Mutating a minibinder against a Hominibacterium faecale winged helix DNA-binding protein

Target sequence: MGESNFYCSDLYKRIANQQKVLLNKEMDKHGVTYVQSLVVLYVLEQEKQFGPEHEVTQKDVEHYLNLRSSTVTHILARAEENGLITREKSLKDSRAKHLSVTPKGQNLIPVFFSVLDSIENKMTAGMNEEERQLLKRLLSQVADNLTDEKG

Starting binder, 93 residues: STLVERIIDILFSRLFFRLLRILSKINNGNDVSDDEALQAYSQGREIIKIFRELVKSSDISDKTRKKYRKDMSDLQSLLNNPEFQEFIKKASS

Co-folded model of the target and the binder:
């Protein structure tokens, strides 16, 4: 019974859940959540990758996070309240909001990466570089096996 | 706004976030490959040169020029980070 709980998928679920708990605990020290940090990172990546005419919308965030509109609305409202993003009415679609990262939001991203790296270091403690590379390769193979359309 | 400019924007974005991750590892005392850090540094300097020419172009809008100036400033801040500079100096000796 105890050993049946150690399918790779059971381990992955527990790792993912515990990682989120640790991420939220660390990001809470900065007054934000893990998911708010993901939104800021996504919008910043879009701003850096595209020109200034590119509008990032709530619908883009919904697709990126794979979350329902009402959930994303709440996340964006909290991120704006925290001063991480701004929302402006889109000129292309009057029902959409154009998202932008504030300087406070941009400055959060080094903090977020530092927290991610610290947790990664904790997860791989006691592993040498070869073992860390092997772990990444094996996890990548698992992810690829679940993606039927790409190989 | 050409295919070349689009490619440069993508390369900049990828390098910018790669540098943030490298800096995070250095600051946390994690291993960073000397070759990876030196390559990212070299690519960063090359992109800065490209952006200096792009901001002079008459073919881009004022909005685009302002964005390139901001992106160049942000990238330069990462390259000038003291811990990164120390790492690069040691890695290149």

The site on this winged helix protein had two parts. One ran from target L41 along a helix bearing K48 and Q49 into a loop at F50 to E53, and the other was a helical stretch from target Q106 to N121. The binder met them mainly with helices 1 and 3. All structures and outcomes here came from computational prediction, and none was confirmed by experiment. Each trial mutated the incumbent, the best binder up to that point.

Trial 1 made D74K, a large predicted loss. In binder helix 3, D74 had formed a salt bridge with target K48 and a hydrogen bond with target Q106. The variant could not be placed reliably, plausibly because reversing the charge set one lysine against another.

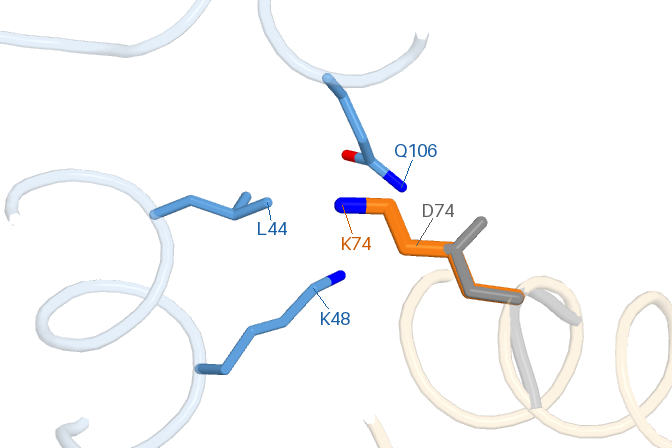
D74K overlaid on the incumbent's pose near target L44, K48 and Q106, with the old side chain gray, the new one orange and target residues blue. Throughout, dashed lines are the polar contacts of just the one model drawn; some don't hold up in repeat predictions, and the text doesn't count them.

Trial 2 paired F16T with S24E, and predicted binding was greatly reduced. In helix 1, F16 had rested against target K48, while S24 had touched target F113 and hydrogen-bonded to its backbone. No dependable complex emerged. Either the lost ring or crowding by glutamate could have been responsible.

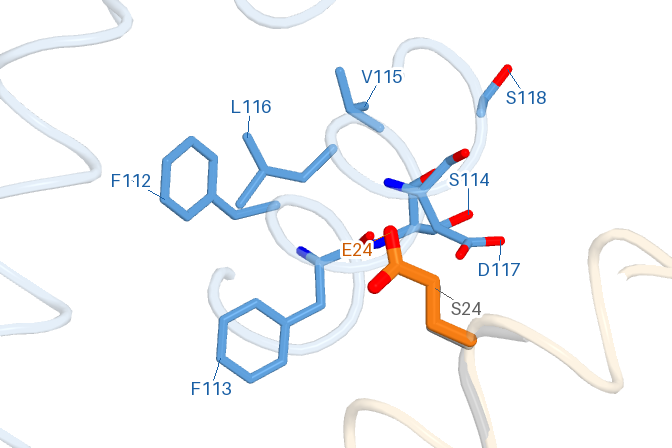
S24E overlaid on the incumbent's pose near target F113, S114 and D117.

In trial 3, D74E was predicted to bind more weakly. Glutamate kept the salt bridge with target K48 but lost the hydrogen bond to target Q106. Since it was just one methylene longer than aspartate, reach apparently mattered as well as charge.

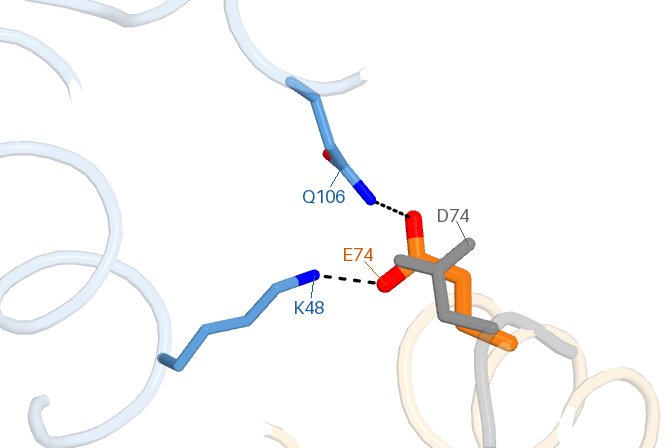
D74E beside target K48 and Q106.

Trial 4, S13N with K63A, underperformed in silico. Binder position 13 still met target K48 and Q49, and position 63 still met target P52. Elsewhere, binder F16 and L23 gained contacts, but binder F17 lost target L41 and F113, suggesting that helix 1 had settled less favorably.

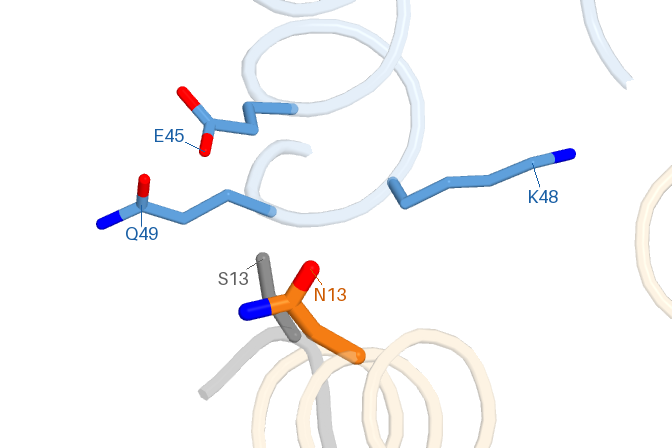
S13N beside target E45, K48 and Q49.

Trial 5 made D34A, a predicted gain that was carried forward. This helix 2 position had no lasting contact with the target before or after, so the contacts did not explain the result.

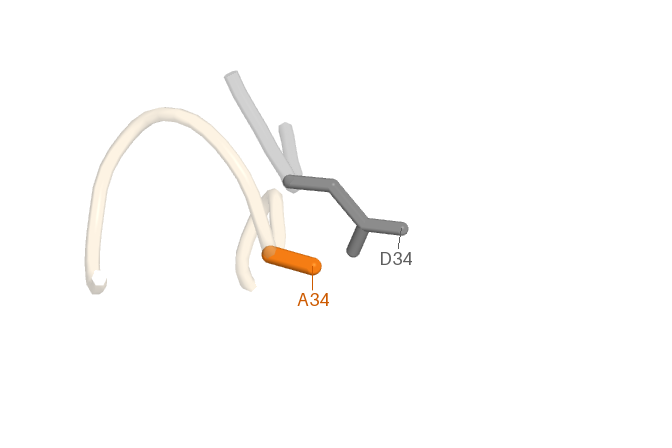
D34A, with no target residue near enough to draw.

With F17Y in trial 6, the design was predicted to bind far worse. Binder F17 had nestled among target L41, L44, E45, K48 and F113. One added hydroxyl left no trustworthy binding arrangement, perhaps because this largely nonpolar pocket lacked room or a hydrogen-bond partner for it.

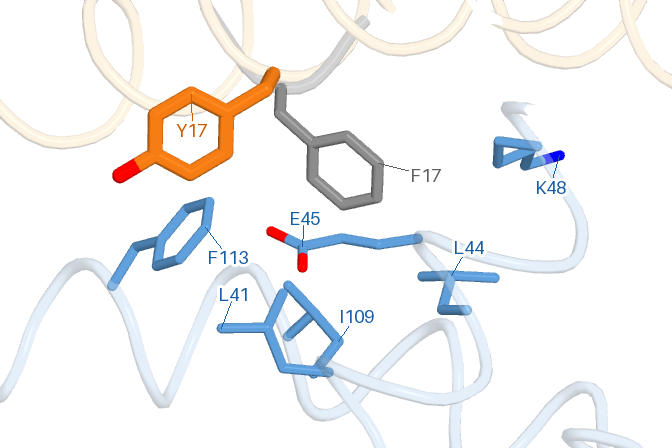
F17Y overlaid on the incumbent's pose among target L41, L44, E45, K48, I109 and F113.

Trial 7 combined S24G and L78Y, and predicted binding improved. Serine had lain against target F113 and S114, whereas glycine only grazed target P110 and S114. In helix 3, tyrosine replaced an unengaged leucine, leaning on target Q106 and hydrogen-bonding to target N107. Binder F16, L20 and K25 gained packing, although binder K70 and D74 lost hydrogen bonds to target Q106. Tyrosine's reach or a closer fit around glycine may have helped, but neither was tested alone. Both entered the incumbent.

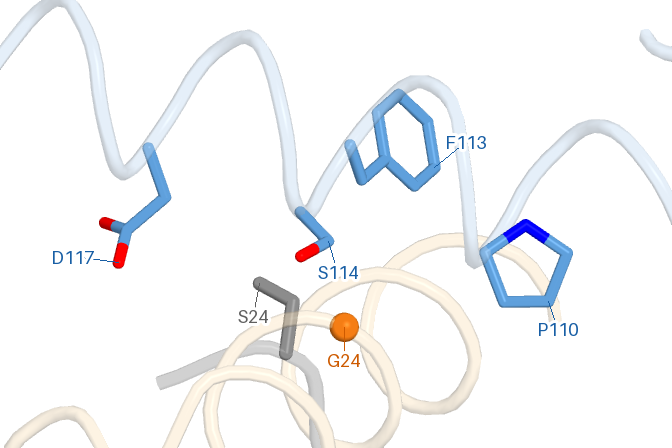
S24G beside target P110, F113, S114 and D117.

Trial 8 repeated D74E on the new incumbent and gave a predicted loss. The salt bridge with target K48 survived, but binder K63 left target P52, and binder K67 lost hydrogen bonds to the backbone of target E47 and F50. The longer acid may have nudged helix 3 away from the target loop.

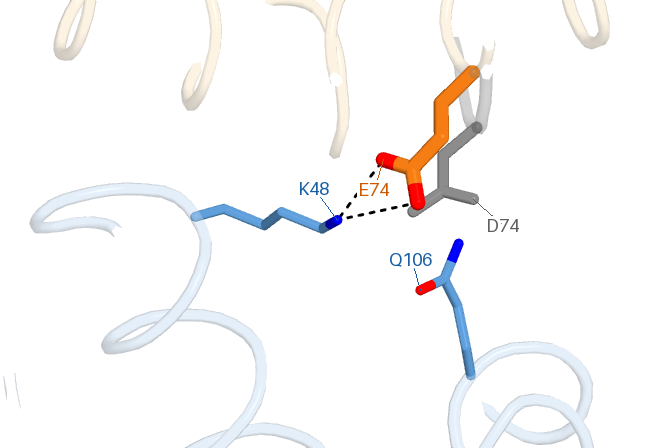
D74E in trial 8, with target K48 and Q106.

Trial 9 introduced L23M and N30D, which sharply reduced predicted binding. Binder L23 had only brushed target P110, while N30, in a binder loop, had hydrogen-bonded to target D117. The variant's placement was uncertain. Repulsion between two aspartates was a reasonable explanation, though the methionine could have contributed.

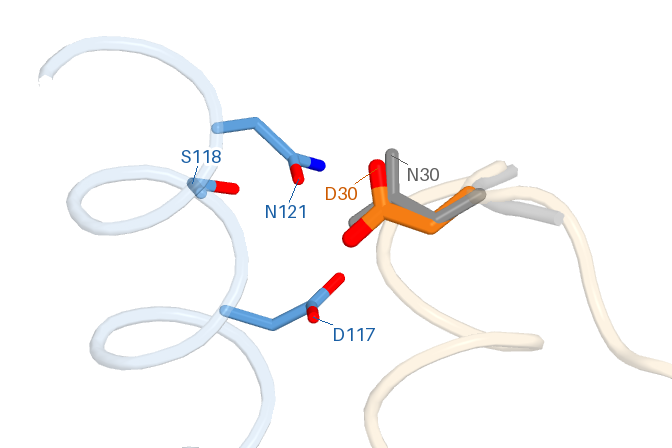
N30D overlaid on the incumbent's pose near target D117, S118 and N121.

In trial 10, F16Y underperformed the incumbent in silico. The ring stayed against target K48, reached target L44 and exchanged packing against target Q106 for a hydrogen bond. Binder K70 and D74 also bonded to that glutamine, but binder K67 lost its bonds to the target backbone and binder Y78 its bond to target N107. The new bonds apparently did not repay those lost.

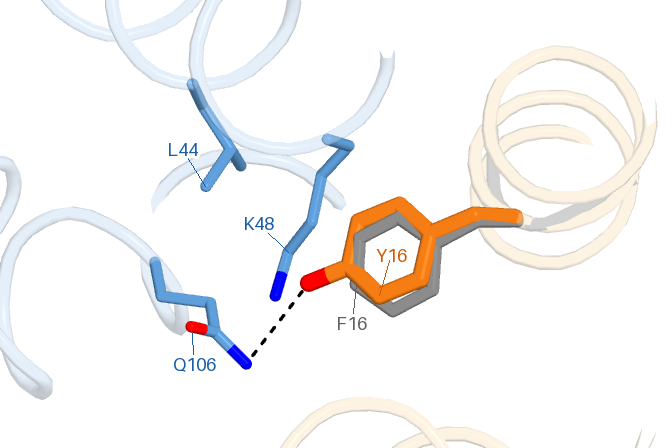
F16Y beside target L44, K48 and Q106.

Trial 11, R21F with D74W, was predicted to bind much more weakly. Binder R21 had lain against target F113, and binder D74 had paired with target K48. No credible complex formed. Trading a salt bridge for a bulky ring was a likely cost, inseparable here from the effect of R21F.

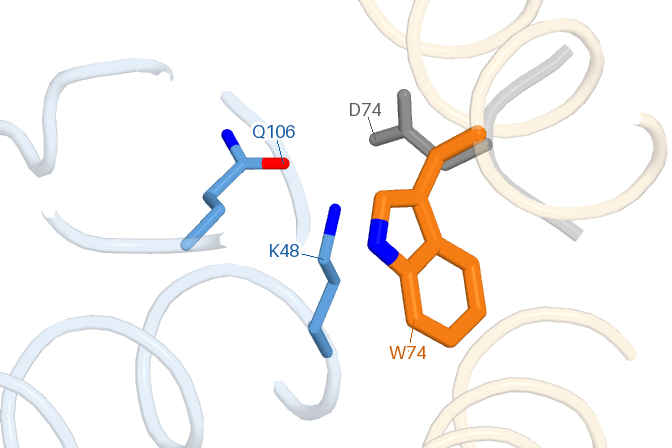
D74W beside target K48 and Q106.

Trial 12 joined D74G to Y78F, for a large predicted loss. Neither new residue held a stable target contact. Glycine had no charge to offer target K48, and phenylalanine lacked the hydroxyl that had bonded to target N107. Helix 3 thus seemed to lose two anchors at once.

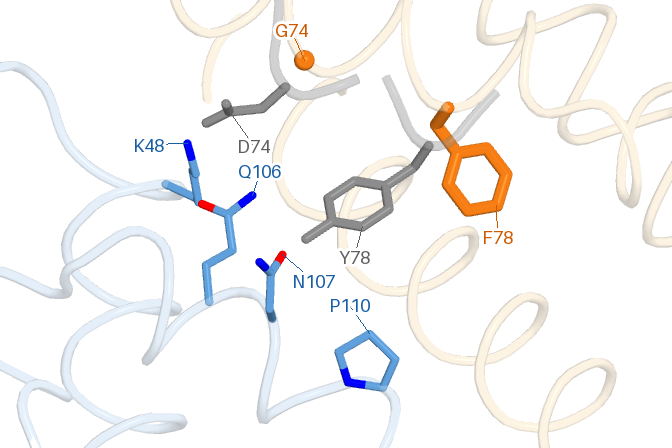
Y78F and D74G near target K48, Q106, N107 and P110.

Trial 13 made D9N and F51I, and the design was predicted to bind more tightly. In helix 1, D9 had skimmed target K48 through G51, whereas the neutral asparagine settled against target Q49. Binder position 51, in helix 2, made no persistent target contact in either form, so any effect there was presumably indirect. Both mutations were kept, their separate contributions unknown.

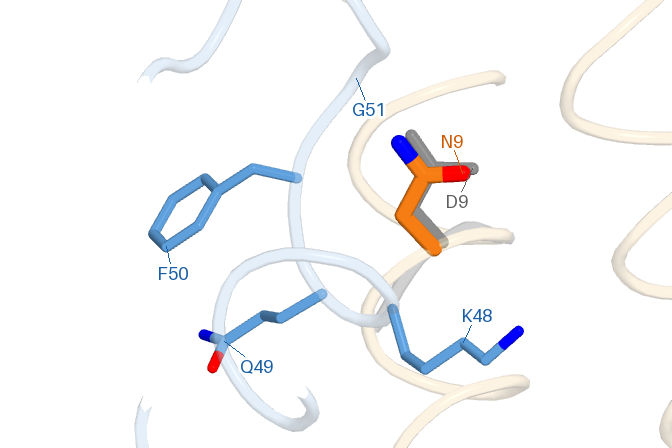
D9N beside target K48, Q49, F50 and G51.

After L20Y and D74Y in trial 14, predicted binding was greatly reduced. Binder L20 had fitted a nonpolar patch of target I109, P110 and F113, where tyrosine may have been too large or polar. The second tyrosine removed an acidic partner of target K48. No reliable pose remained to distinguish these explanations.

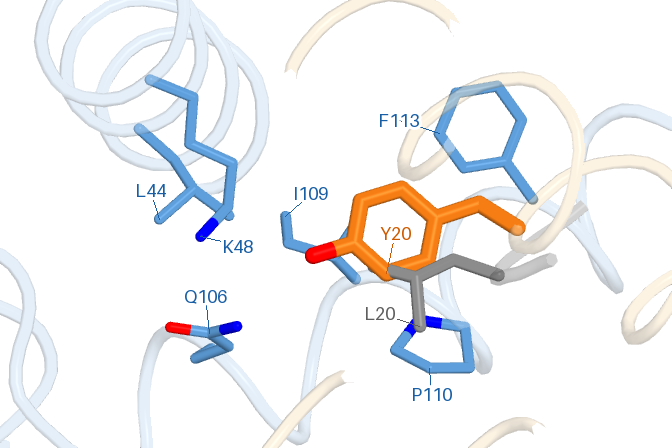
L20Y near target I109, P110 and F113.

Trial 15 paired F16L with L23F and strongly underperformed in silico. Leucine kept contact with target K48 but not target Q106, and binder F23 found no regular partner. Binder N28 gained hydrogen bonds, yet binder F17 lost target L44 and K48, and binder L20 lost target P110. Weaker central packing probably outweighed the peripheral gains.

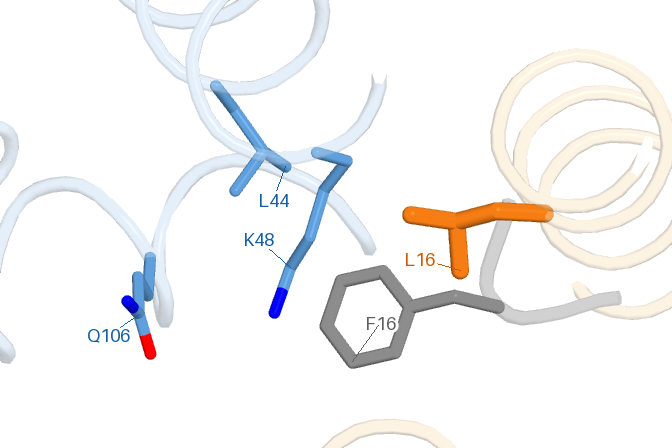
F16L beside target L44, K48 and Q106.

In trial 16, S13D and K67R were predicted to bind far worse. Aspartate still touched target K48 and Q49. Arginine kept lysine's backbone hydrogen bonds and added one to the backbone of target K48, but brought its positive charge near that residue. Binder N9 also left target Q49, and binder N28 lost a bond to target S114. Repulsion or a poorer fit at position 13 could have explained the loss.

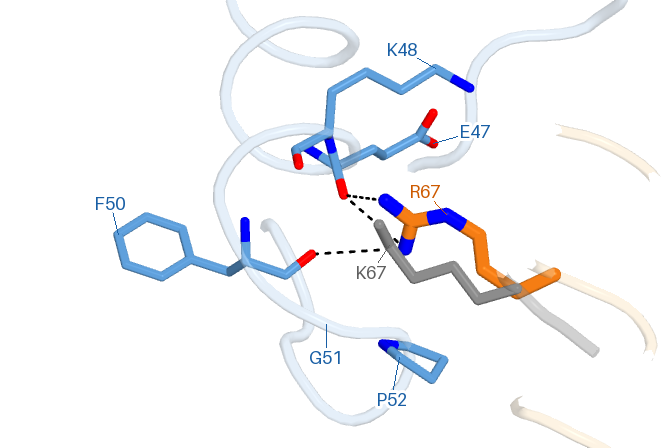
K67R beside target E47, K48, F50, G51 and P52.

Trial 17 made F16Q and L20M, a large predicted loss. Binder F16 had spanned target K48 and Q106, and binder L20 had covered target I109, P110 and F113. The variant could not be confidently positioned, possibly because two flexible side chains filled these surfaces less well.

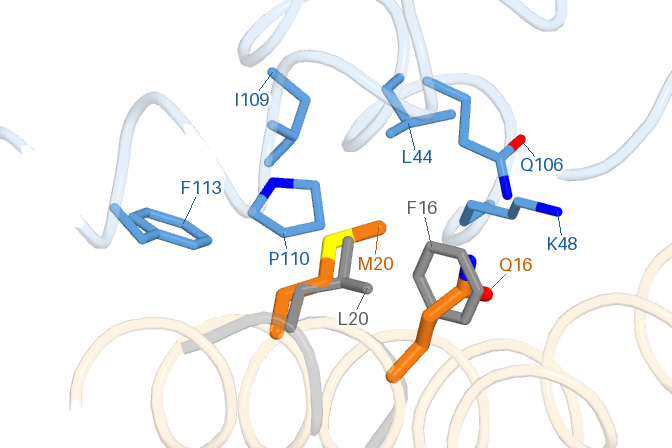
L20M and F16Q near target K48, Q106, I109, P110 and F113.

The best design came from trial 13 and carried D9N, S24G, D34A, F51I and L78Y. It was predicted to bind far better than the start, with a confidently modelled interface.

Final binder: STLVERIINILFSRLFFRLLRILGKINNGNDVSADEALQAYSQGREIIKIIRELVKSSDISDKTRKKYRKDMSDLQSYLNNPEFQEFIKKASS

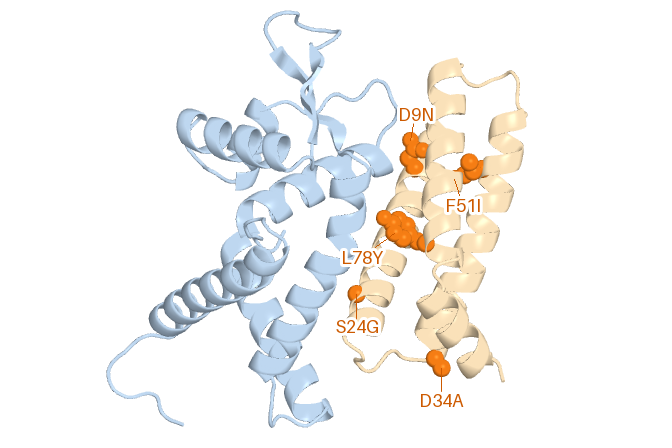
The final complex, with the target pale blue, the binder pale orange and side chains that differ from the start as orange spheres.

The predictions favored a nonpolar center on binder helix 1: F17 in the pocket around target L41, L44 and F113, F16 across target K48 and Q106, and L20 on target I109, P110 and F113. On helix 3, the best design paired D71 and D74 with target K48 and used K67 to hold the target backbone. Its edges had a neutral N9 against target Q49, a backbone hydrogen bond from G24 to target S114, the amides N28 and N30 facing target S114 and D117, and Y78 bonded to target N107.

Single mutations argued against tyrosine at binder positions 16 and 17, and against a longer acid or a positive charge at 74. Paired mutations gave less certain warnings against replacing L20 or K67, enlarging position 23, and placing acids at binder positions 13, 24 or 30.